The target was cellular retinoic acid-binding protein 1 from Gnathostomata.

Target sequence: MDGEKERKERQLRSQRTGGVGRPAHNGTREMAEFSGTWKMKSSENFDELLKALGVNAMLRKVAGAAASKPHVEIKQSGDHFYIKTSTTVRTTEINFTIGEEFSEETVDGRKCKSLATWETEHKIYCKQTLLSGNGPKTFWSRELKGDELILIFGADDVICTRIYVRAQ

Starting minibinder: EPDLERALERLREFGEEYREEFMEYMKKLAEEVRERGSEEERREAEEAEKMFIEDPEEVFEFLFRLMEFFEEDRGGRERERRRR

Predicted starting complex, target first:
């Protein structure tokens, strides 16, 4: 099967009913899998990630002393994602479509352009490009693996891994 | 360290209402590093204090963003203390 034809048909189909040939979009399964409410079960290596991002040591220390468990809500519809992360003091929302650039902030708050793509049928990889300035290459990924949602934040070679479970 | 954890817990729960306590707490930590820290640690403490003086709102926003991610360090320590 030709991946180029599939991408072109998806573009055309967004404005018309019915496609030619078989359904090429695998969104039904992906549409259901990420949706839900998630609570963080564990986190590894975040302080090293922040250090690689150049975050001031005092600020890292203070943030670490006051950490909280975020509540994450994901709504997936095909390739469209809404992700809401909430703590007692802050709520963050992103909306994106796979393959389409969107605006967000890196973990350390620098404005970037992000592009999320399917790395596998169950894993989203998101490349981030700073709007200005220099810094480490950042990315994140979100993967469904069994009953867990695996979130990775990366800065160059430094990886932070977060595991979420459903909050139901 | 119970006073630190209590003040930071209040900040996390009430946000803006405890800004002054948080600022004072940051100054205290900076003083401790200034006295006993390495030259690099003292430089970072001075930089942090400067950030608080110039734009405390931006520093609070930055800290609240980071706090989404530090759960494991606090949760683990708290659980162990209770088991003792």
């Amino acid at each position: 099967m030709d991946g180029e034809k599939e991408r072109k048909e998806r573009q055309l189909r967004s404005q018309r009913t019915g496609g030619v040939g078989r359904p090429a979009h695998n969104g039904t399964r992906e549409m259901a899998e990420f949706s839900g409410t998630w609570k963080m079960k564990s986190s590894e290596n975040f302080d090293e990630l922040l250090k690689a991002l150049g975050v001031n040591a005092m600020l890292r220390k203070v943030a670490g002393a006051a950490a909280s468990k975020p509540h994450v809500e994901i709504k997936q519809s095909g390739d469209h994602f809404y992700i809401k992360t909430s703590t007692t003091v802050r709520t963050t929302e992103i909306n994106f479509t796979i393959g389409e650039e969107f605006s967000e902030e890196t973990v350390d708050g620098r404005k970037c352009k992000s592009l999320a793509t399917w790395e596998t049928e169950h894993k989203i990889y998101c490349k981030q490009t700073l709007l200005s300035g220099n810094g480490p290459k950042t990315f994140w990924s979100r993967e469904l693996k069994g009953d867990e949602l695996i979130l990775i934040f990366g800065a160059d070679d430094v990886i932070c891994t977060r595991i979420y479970v459903r909050a139901q | 360290e119970p006073d630190l954890e209590r003040a930071l817990e209040r900040l996390r729960e009430f946000g803006e209402e405890y800004r002054e306590e948080f600022m004072e707490y940051m100054k205290k930590l900076a003083e401790e590093v200034r006295e006993r820290g390495s030259e690099e640690e003292r430089r970072e403490a001075e930089e942090a204090e400067k950030m608080f003086i110039e734009d405390p709102e931006e520093v609070f926003e930055f800290l609240f963003r980071l706090m989404e991610f530090f759960e494991e360090d606090r949760g683990g320590r708290e659980r162990e203390r209770r088991r003792r």

Every structure and outcome here was computed, and none came from measurement.

## Design 1: L8G/A45Q

In the starting binder, the first incumbent, Leu8 rested on target Ala66 and Ala45 on target Met58. With L8G/A45Q, the binder was predicted to be looser than the incumbent. Gln45 still met Met58, but Gly8 only grazed the target, and binder Met26 lost target Val62. Glycine removes a hydrophobic side chain and favors helices poorly, which may explain the loss.

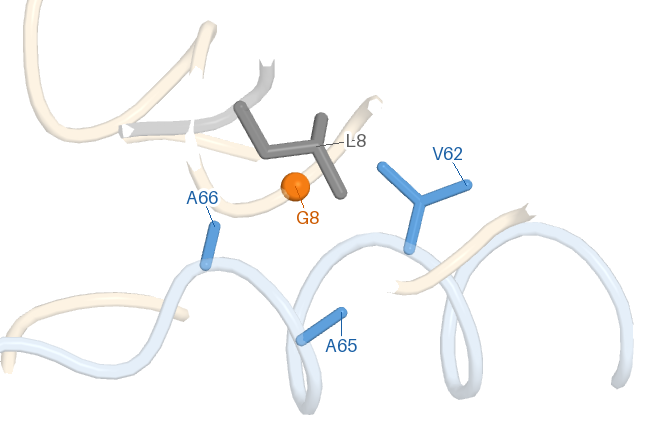
L8G beside target Val62, Ala65 and Ala66, with the old side chain gray, the new one orange and target residues blue. Throughout, dashed lines are the polar contacts of just the one model drawn; the text follows the consensus of the predictions, so the two can differ.

## Design 2: L63D/F69Y

Binder Leu63, in helix 3, lay against target Leu59, Val62 and Ala63. Binder Phe69 touched target Phe46, Val107, Phe153 and Arg162. The predicted effect of L63D/F69Y was a far looser hold. No reliable pose emerged. Burying a charged aspartate among nonpolar side chains seemed a likelier cause than adding a hydroxyl to the ring.

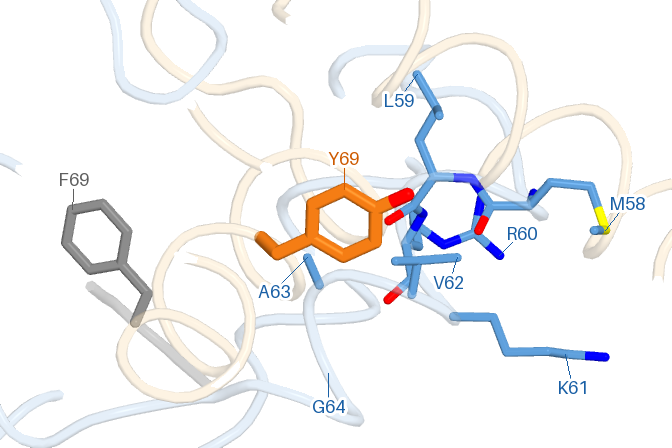
F69Y, laid onto the earlier pose, with target residues Met58 through Gly64.

## Design 3: F62A/R65Q/L66F

On helix 3, Phe62 covered target Val55, Leu59 and Asp108, Arg65 formed a salt bridge with target Glu105, and Leu66 touched target Leu50 and Ala63. Versus the incumbent, F62A/R65Q/L66F was predicted to be much the weaker binder. Its placement was uncertain. Removing a ring, neutralizing a charge and enlarging a packed residue could each have contributed.

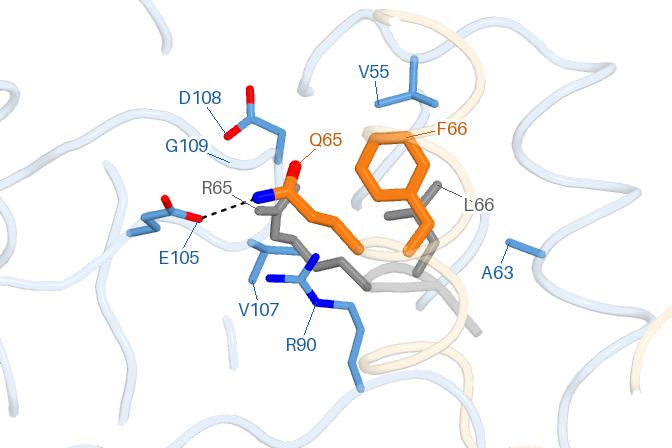
R65Q and L66F near target Ala63, Arg90, Glu105 and Asp108.

## Design 4: E72P/R74P

In the loop after helix 3, Glu72 had no lasting target contact and Arg74 leaned on target Ala67. In predicted binding, E72P/R74P was neither a gain nor a loss, and the incumbent stayed. Neither proline engaged the target steadily, while binder Glu71 gained a hydrogen bond to the backbone of target Ser43. These loop side chains apparently mattered little.

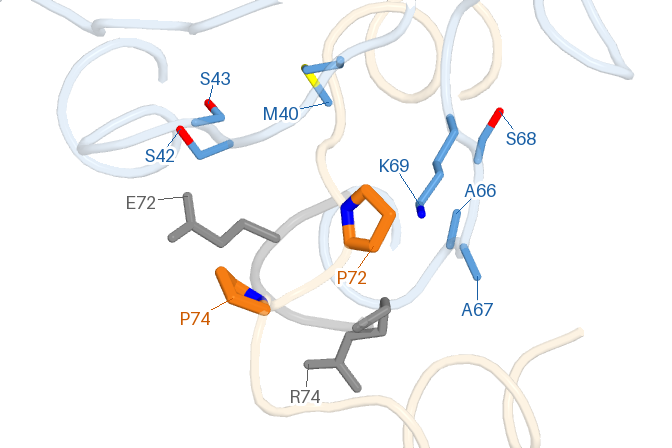
E72P and R74P near target Met40, Ser43, Ala67 and Lys69.

## Design 5: E13N/F62W

Binder Glu13, in helix 1, only brushed target Thr88 and Val89, whereas Phe62 sat against target Val55, Leu59 and Asp108. E13N/F62W gave a binder modelled as far looser than the incumbent, with no dependable pose. Since Glu13 was peripheral, the likelier explanation was that tryptophan overfilled a space suited to phenylalanine.

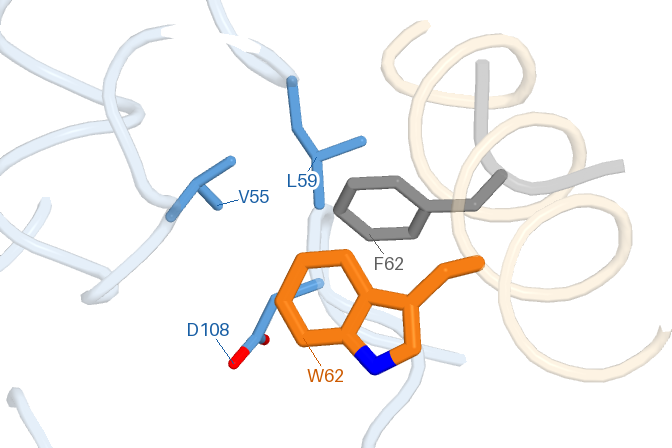
F62W with target Val55, Leu59 and Asp108.

## Design 6: Y18Q/E68M/F70M

Binder Tyr18 had no steady target contact. Glu68, in helix 3, paired with target Arg90 and bonded through its backbone to target Arg162. Phe70, just past that helix, touched target Phe46, Leu50, Ala63, Gly64 and Ala67. Y18Q/E68M/F70M tightened the predicted hold and became the incumbent.

Met68 gave up the salt bridge and lay across target Thr85, Thr87, Arg90 and Thr92. Met70 kept Phe46, Ala63 and Gly64, and Gln18 skimmed target Ala66. Flexible methionines may have fitted these surfaces better, though no replacement was tested alone.

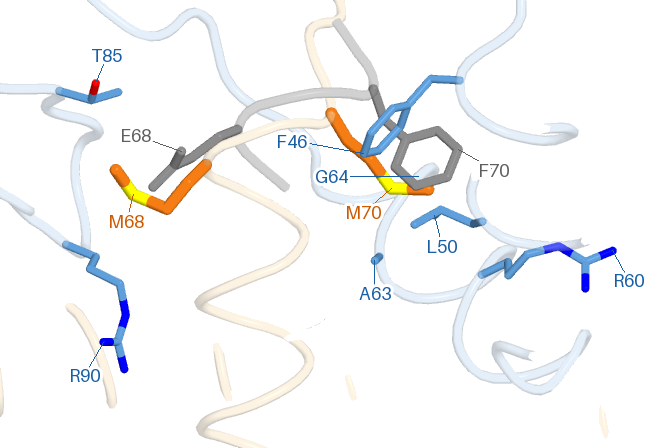
F70M and E68M among target Phe46, Ala63, Gly64, Thr85 and Arg90.

## Design 7: R65V/L66F/E72W

Binder Arg65 now paired with target Glu105 and hydrogen-bonded to the backbone of target Thr106 and Val107. Leu66 touched target Leu50 and Ala63, and Glu72 touched target Ala67. Against the incumbent, R65V/L66F/E72W was expected to bind far more weakly. It could not be placed reliably. Valine cannot make arginine's polar contacts, and Phe66 may have crowded its site. Design 3 also changed both positions, so their effects remained entangled.

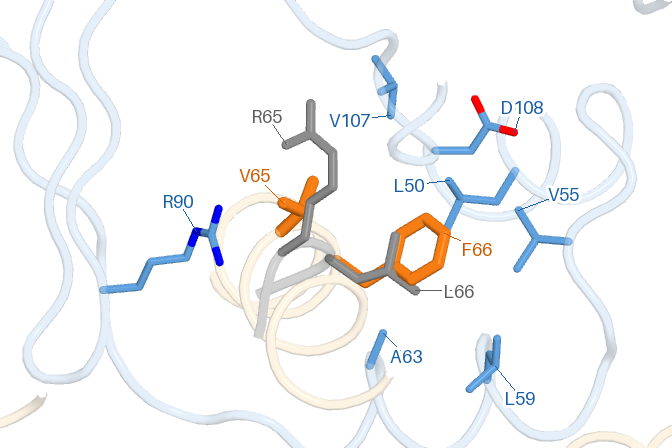
L66F and R65V near target Leu50, Ala63, Val107 and Asp108.

## Design 8: Y25E/E58A

Binder Tyr25, in helix 1, lay on target Lys61, Val62 and Ala65, while Glu58 in helix 3 made no persistent contact. For predicted binding, Y25E/E58A was an improvement, and both replacements were carried forward. Glu25 retained Val62 and Ala65, Ala58 stayed clear of the target, and binder Leu29 gained target Val62. Losing the ring may have let helix 1 settle better, or alanine may have steadied helix 3. No salt bridge from Glu25 appeared.

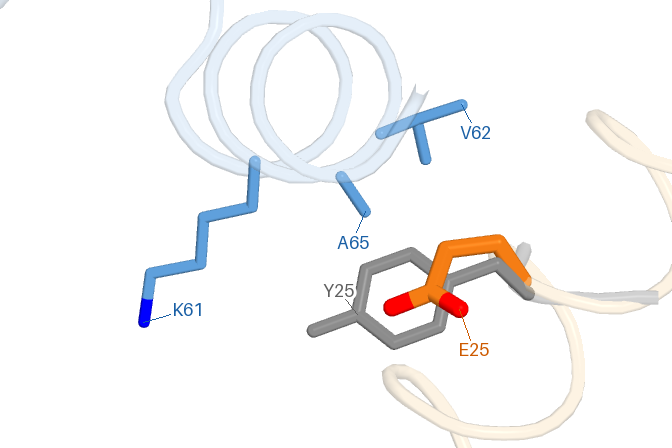
Y25E beside target Lys61, Val62 and Ala65.

## Design 9: E25I/L29I/F69M

Binder Glu25 touched target Val62 and Ala65, and Leu29 touched target Met58, Lys61 and Val62. Phe69 nestled among target Phe46, Val107 and Phe153. The E25I/L29I/F69M binder was computed to be looser than the incumbent. All three positions kept their partners and Ile25 added target Ala66, but binder Ala45 lost target Met58, and two backbone-mediated hydrogen bonds from helix 3 disappeared. Isoleucine's early branching may have disturbed helix 1, or methionine may have matched the aromatic site less well.

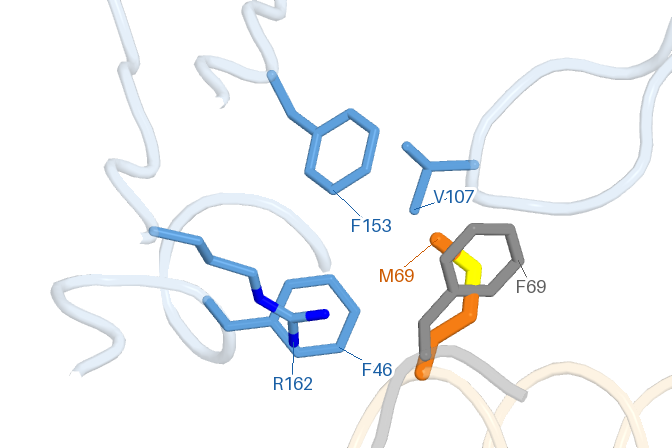
F69M among target Phe46, Val107, Phe153 and Arg162.

## Design 10: E44Q/E71Y

Binder Glu44, in helix 2, hydrogen-bonded to target Asn56 and the backbone of target Ala57. Loop residue Glu71 touched target Met40 and Pro70. E44Q/E71Y left the predicted hold neither tighter nor looser, and was not kept. Gln44 preserved the hydrogen bonds, suggesting that they did not require a charge. Tyr71 spread along target Met40 through Ser43 and bonded to the backbone of Lys41, without evident net benefit.

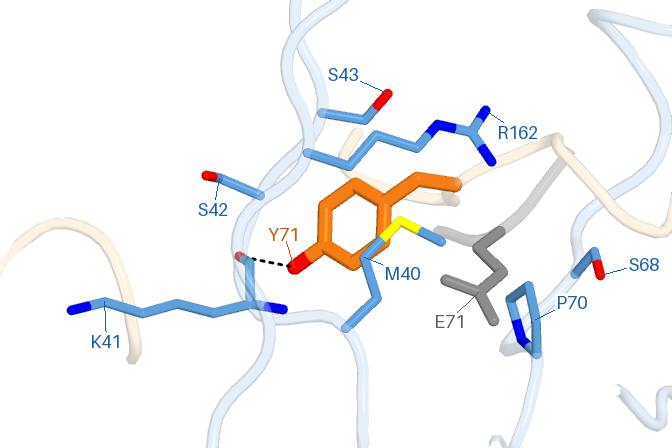
E71Y alongside target Met40, Lys41, Ser42 and Ser43.

## Design 11: E25I/L29A

Binder Glu25 and Leu29, a helical turn apart, shared target Val62, and Leu29 also reached target Met58 and Lys61. Versus the incumbent, E25I/L29A was the weaker binder in the prediction. Ile25 kept its partners, but Ala29 fell short of Val62, and binder Glu44 lost a hydrogen bond to target Asn56. Reduced packing was a plausible cause, though Ile25, shared with design 9, could also have been responsible.

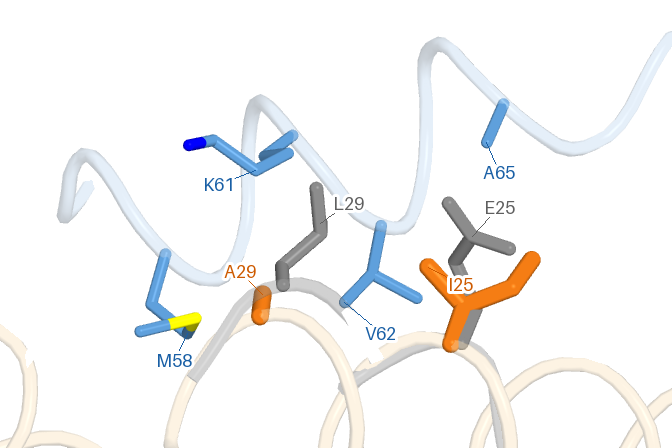
L29A and E25I facing target Met58, Lys61, Val62 and Ala65.

## Design 12: M51S/E61V

Binder Met51, in helix 2, lightly touched target Asn56 and Leu59. Glu61, in helix 3, formed a salt bridge with target Arg90. In modelled binding, M51S/E61V was a large step backward, and no convincing pose was found. Valine removed the countercharge to Arg90, which may have mattered more once position 68 was no longer acidic. Serine might also have weakened the binder's own packing.

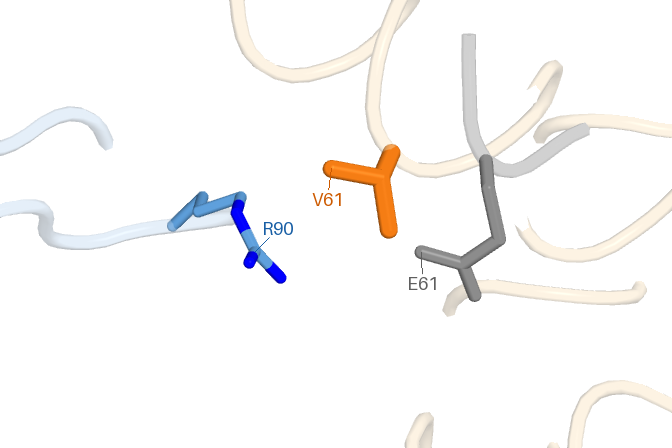
E61V beside target Arg90.

## Design 13: A48S/L63F

Binder Ala48, in helix 2, rested on target Met58, and Leu63 on target Leu59, Val62 and Ala63. A48S/L63F produced a binder predicted to be much looser than the incumbent, with its position unresolved. Phenylalanine was probably too bulky against this target helix, and serine put a hydroxyl at a nonpolar contact. Together with design 2, this suggested that position 63 needed both leucine's size and its hydrophobicity.

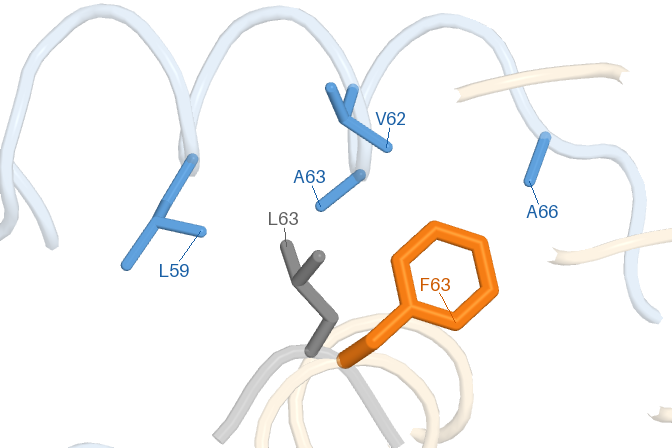
L63F against target Leu59, Val62, Ala63 and Ala66.

## Design 14: G15R/F69Y

Binder Gly15, in helix 1, had no steady target partner. Phe69 sat among target Phe46, Val107 and Phe153, its backbone bonded to target Arg162. The computed effect of G15R/F69Y was a tighter hold, making this the incumbent.

Arg15 lay against target Val89 and hydrogen-bonded to its backbone, and binder Leu11 gained Val89 too. Tyr69 kept the phenylalanine's contacts. The new grip on this target loop, perhaps aided by a helix steadier without glycine, was the likelier source of the gain. Tyrosine's acceptance here also pointed to Asp63 as the problem in design 2.

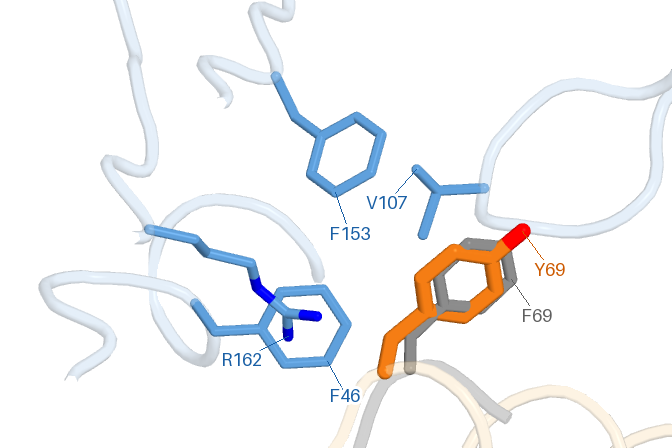
F69Y with target Phe46, Val107, Phe153 and Arg162.

## Design 15: E44L/F64W

Binder Glu44 hydrogen-bonded to target Asn56 and Ala57, while Phe64 in helix 3 leaned on target Val89. Relative to the incumbent, E44L/F64W was predicted to be a far weaker binder. The pose became unreliable. Unlike glutamine, leucine has no side-chain hydrogen-bonding groups, and tryptophan may have crowded the area around Val89.

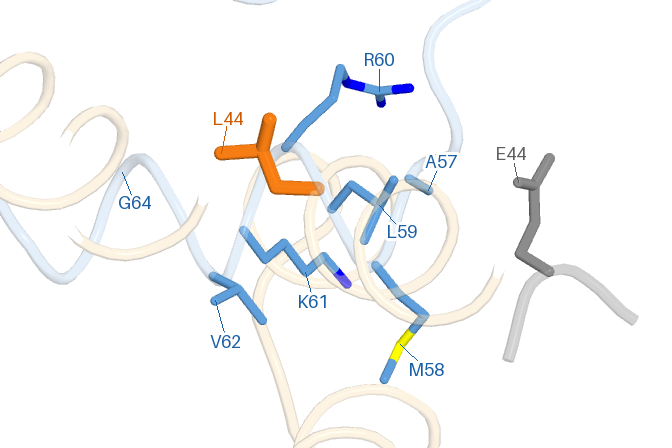
E44L, laid onto the earlier pose, near target Ala57, Met58, Leu59 and Lys61.

## Design 16: E44Q/A48N

On helix 2, Glu44 bonded to target Asn56 and Ala57, and Ala48 sat against target Met58. In terms of predicted binding, E44Q/A48N was a major setback from the incumbent. Asn48 bonded to target Asn56 and touched target Leu59 instead of Met58, while Gln44 made no hydrogen bonds to the target. Binder Glu41 lost its salt bridge to target Lys61, and binder Leu29 and Leu63 each lost a hydrophobic partner. Because E44Q was tolerated in design 10, the larger, polar Asn48 was the likely cause.

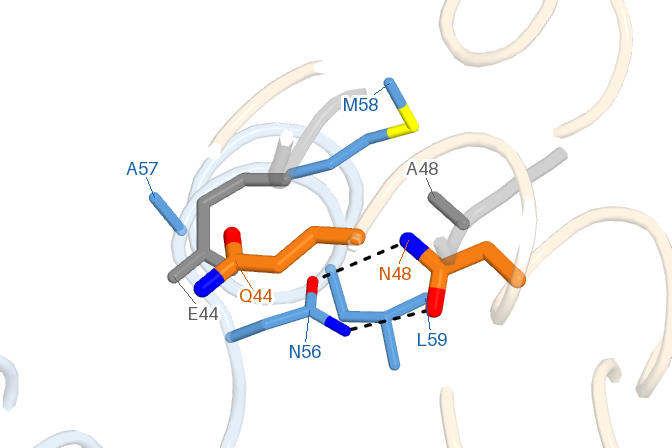
E44Q and A48N beside target Asn56, Ala57, Met58 and Leu59.

## What the predictions favored

Design 14 was the overall best, predicted to bind far better than the start. It carried G15R/Y18Q/Y25E/E58A/E68M/F69Y/F70M.

Final sequence: EPDLERALERLREFREEQREEFMEEMKKLAEEVRERGSEEERREAEEAEKMFIEDPEAVFEFLFRLMMYMEEDRGGRERERRRR

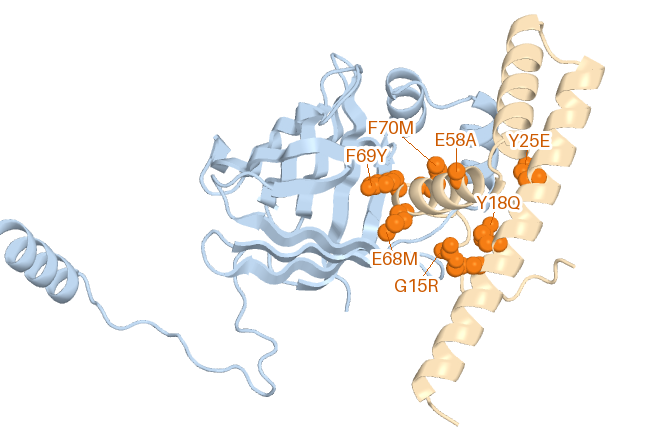
The whole final complex, with the target pale blue, the binder pale orange and side chains that differ from the start as orange spheres.

The predictions favored a closely fitted hydrophobic face on binder helix 3. Phe62, Leu63 and Leu66 covered the patch formed by target Leu50, Val55, Leu59, Val62 and Ala63. An aromatic residue suited binder position 69, beside target Phe46 and Phe153, with methionines accepted on either side. On the other binder helices, Leu29 and a small, nonpolar Ala48 suited target Met58.

Polar contacts surrounded this face. The favored arrangement paired binder Glu61 with target Arg90, binder Arg65 with target Glu105, and binder Arg15 with the backbone of target Val89. Glutamate or glutamine at binder position 44 served target Asn56 and Ala57, whereas binder loop positions 71, 72 and 74 tolerated change without gain.

Because replacements came in groups, the cautions remain inferences. The predictions argued against larger rings at binder positions 62, 63, 64 and 66, shrinking Phe62, a charge at 63, polar residues at 48, isoleucine at 25, and removing the polar groups at 44, 61 and 65.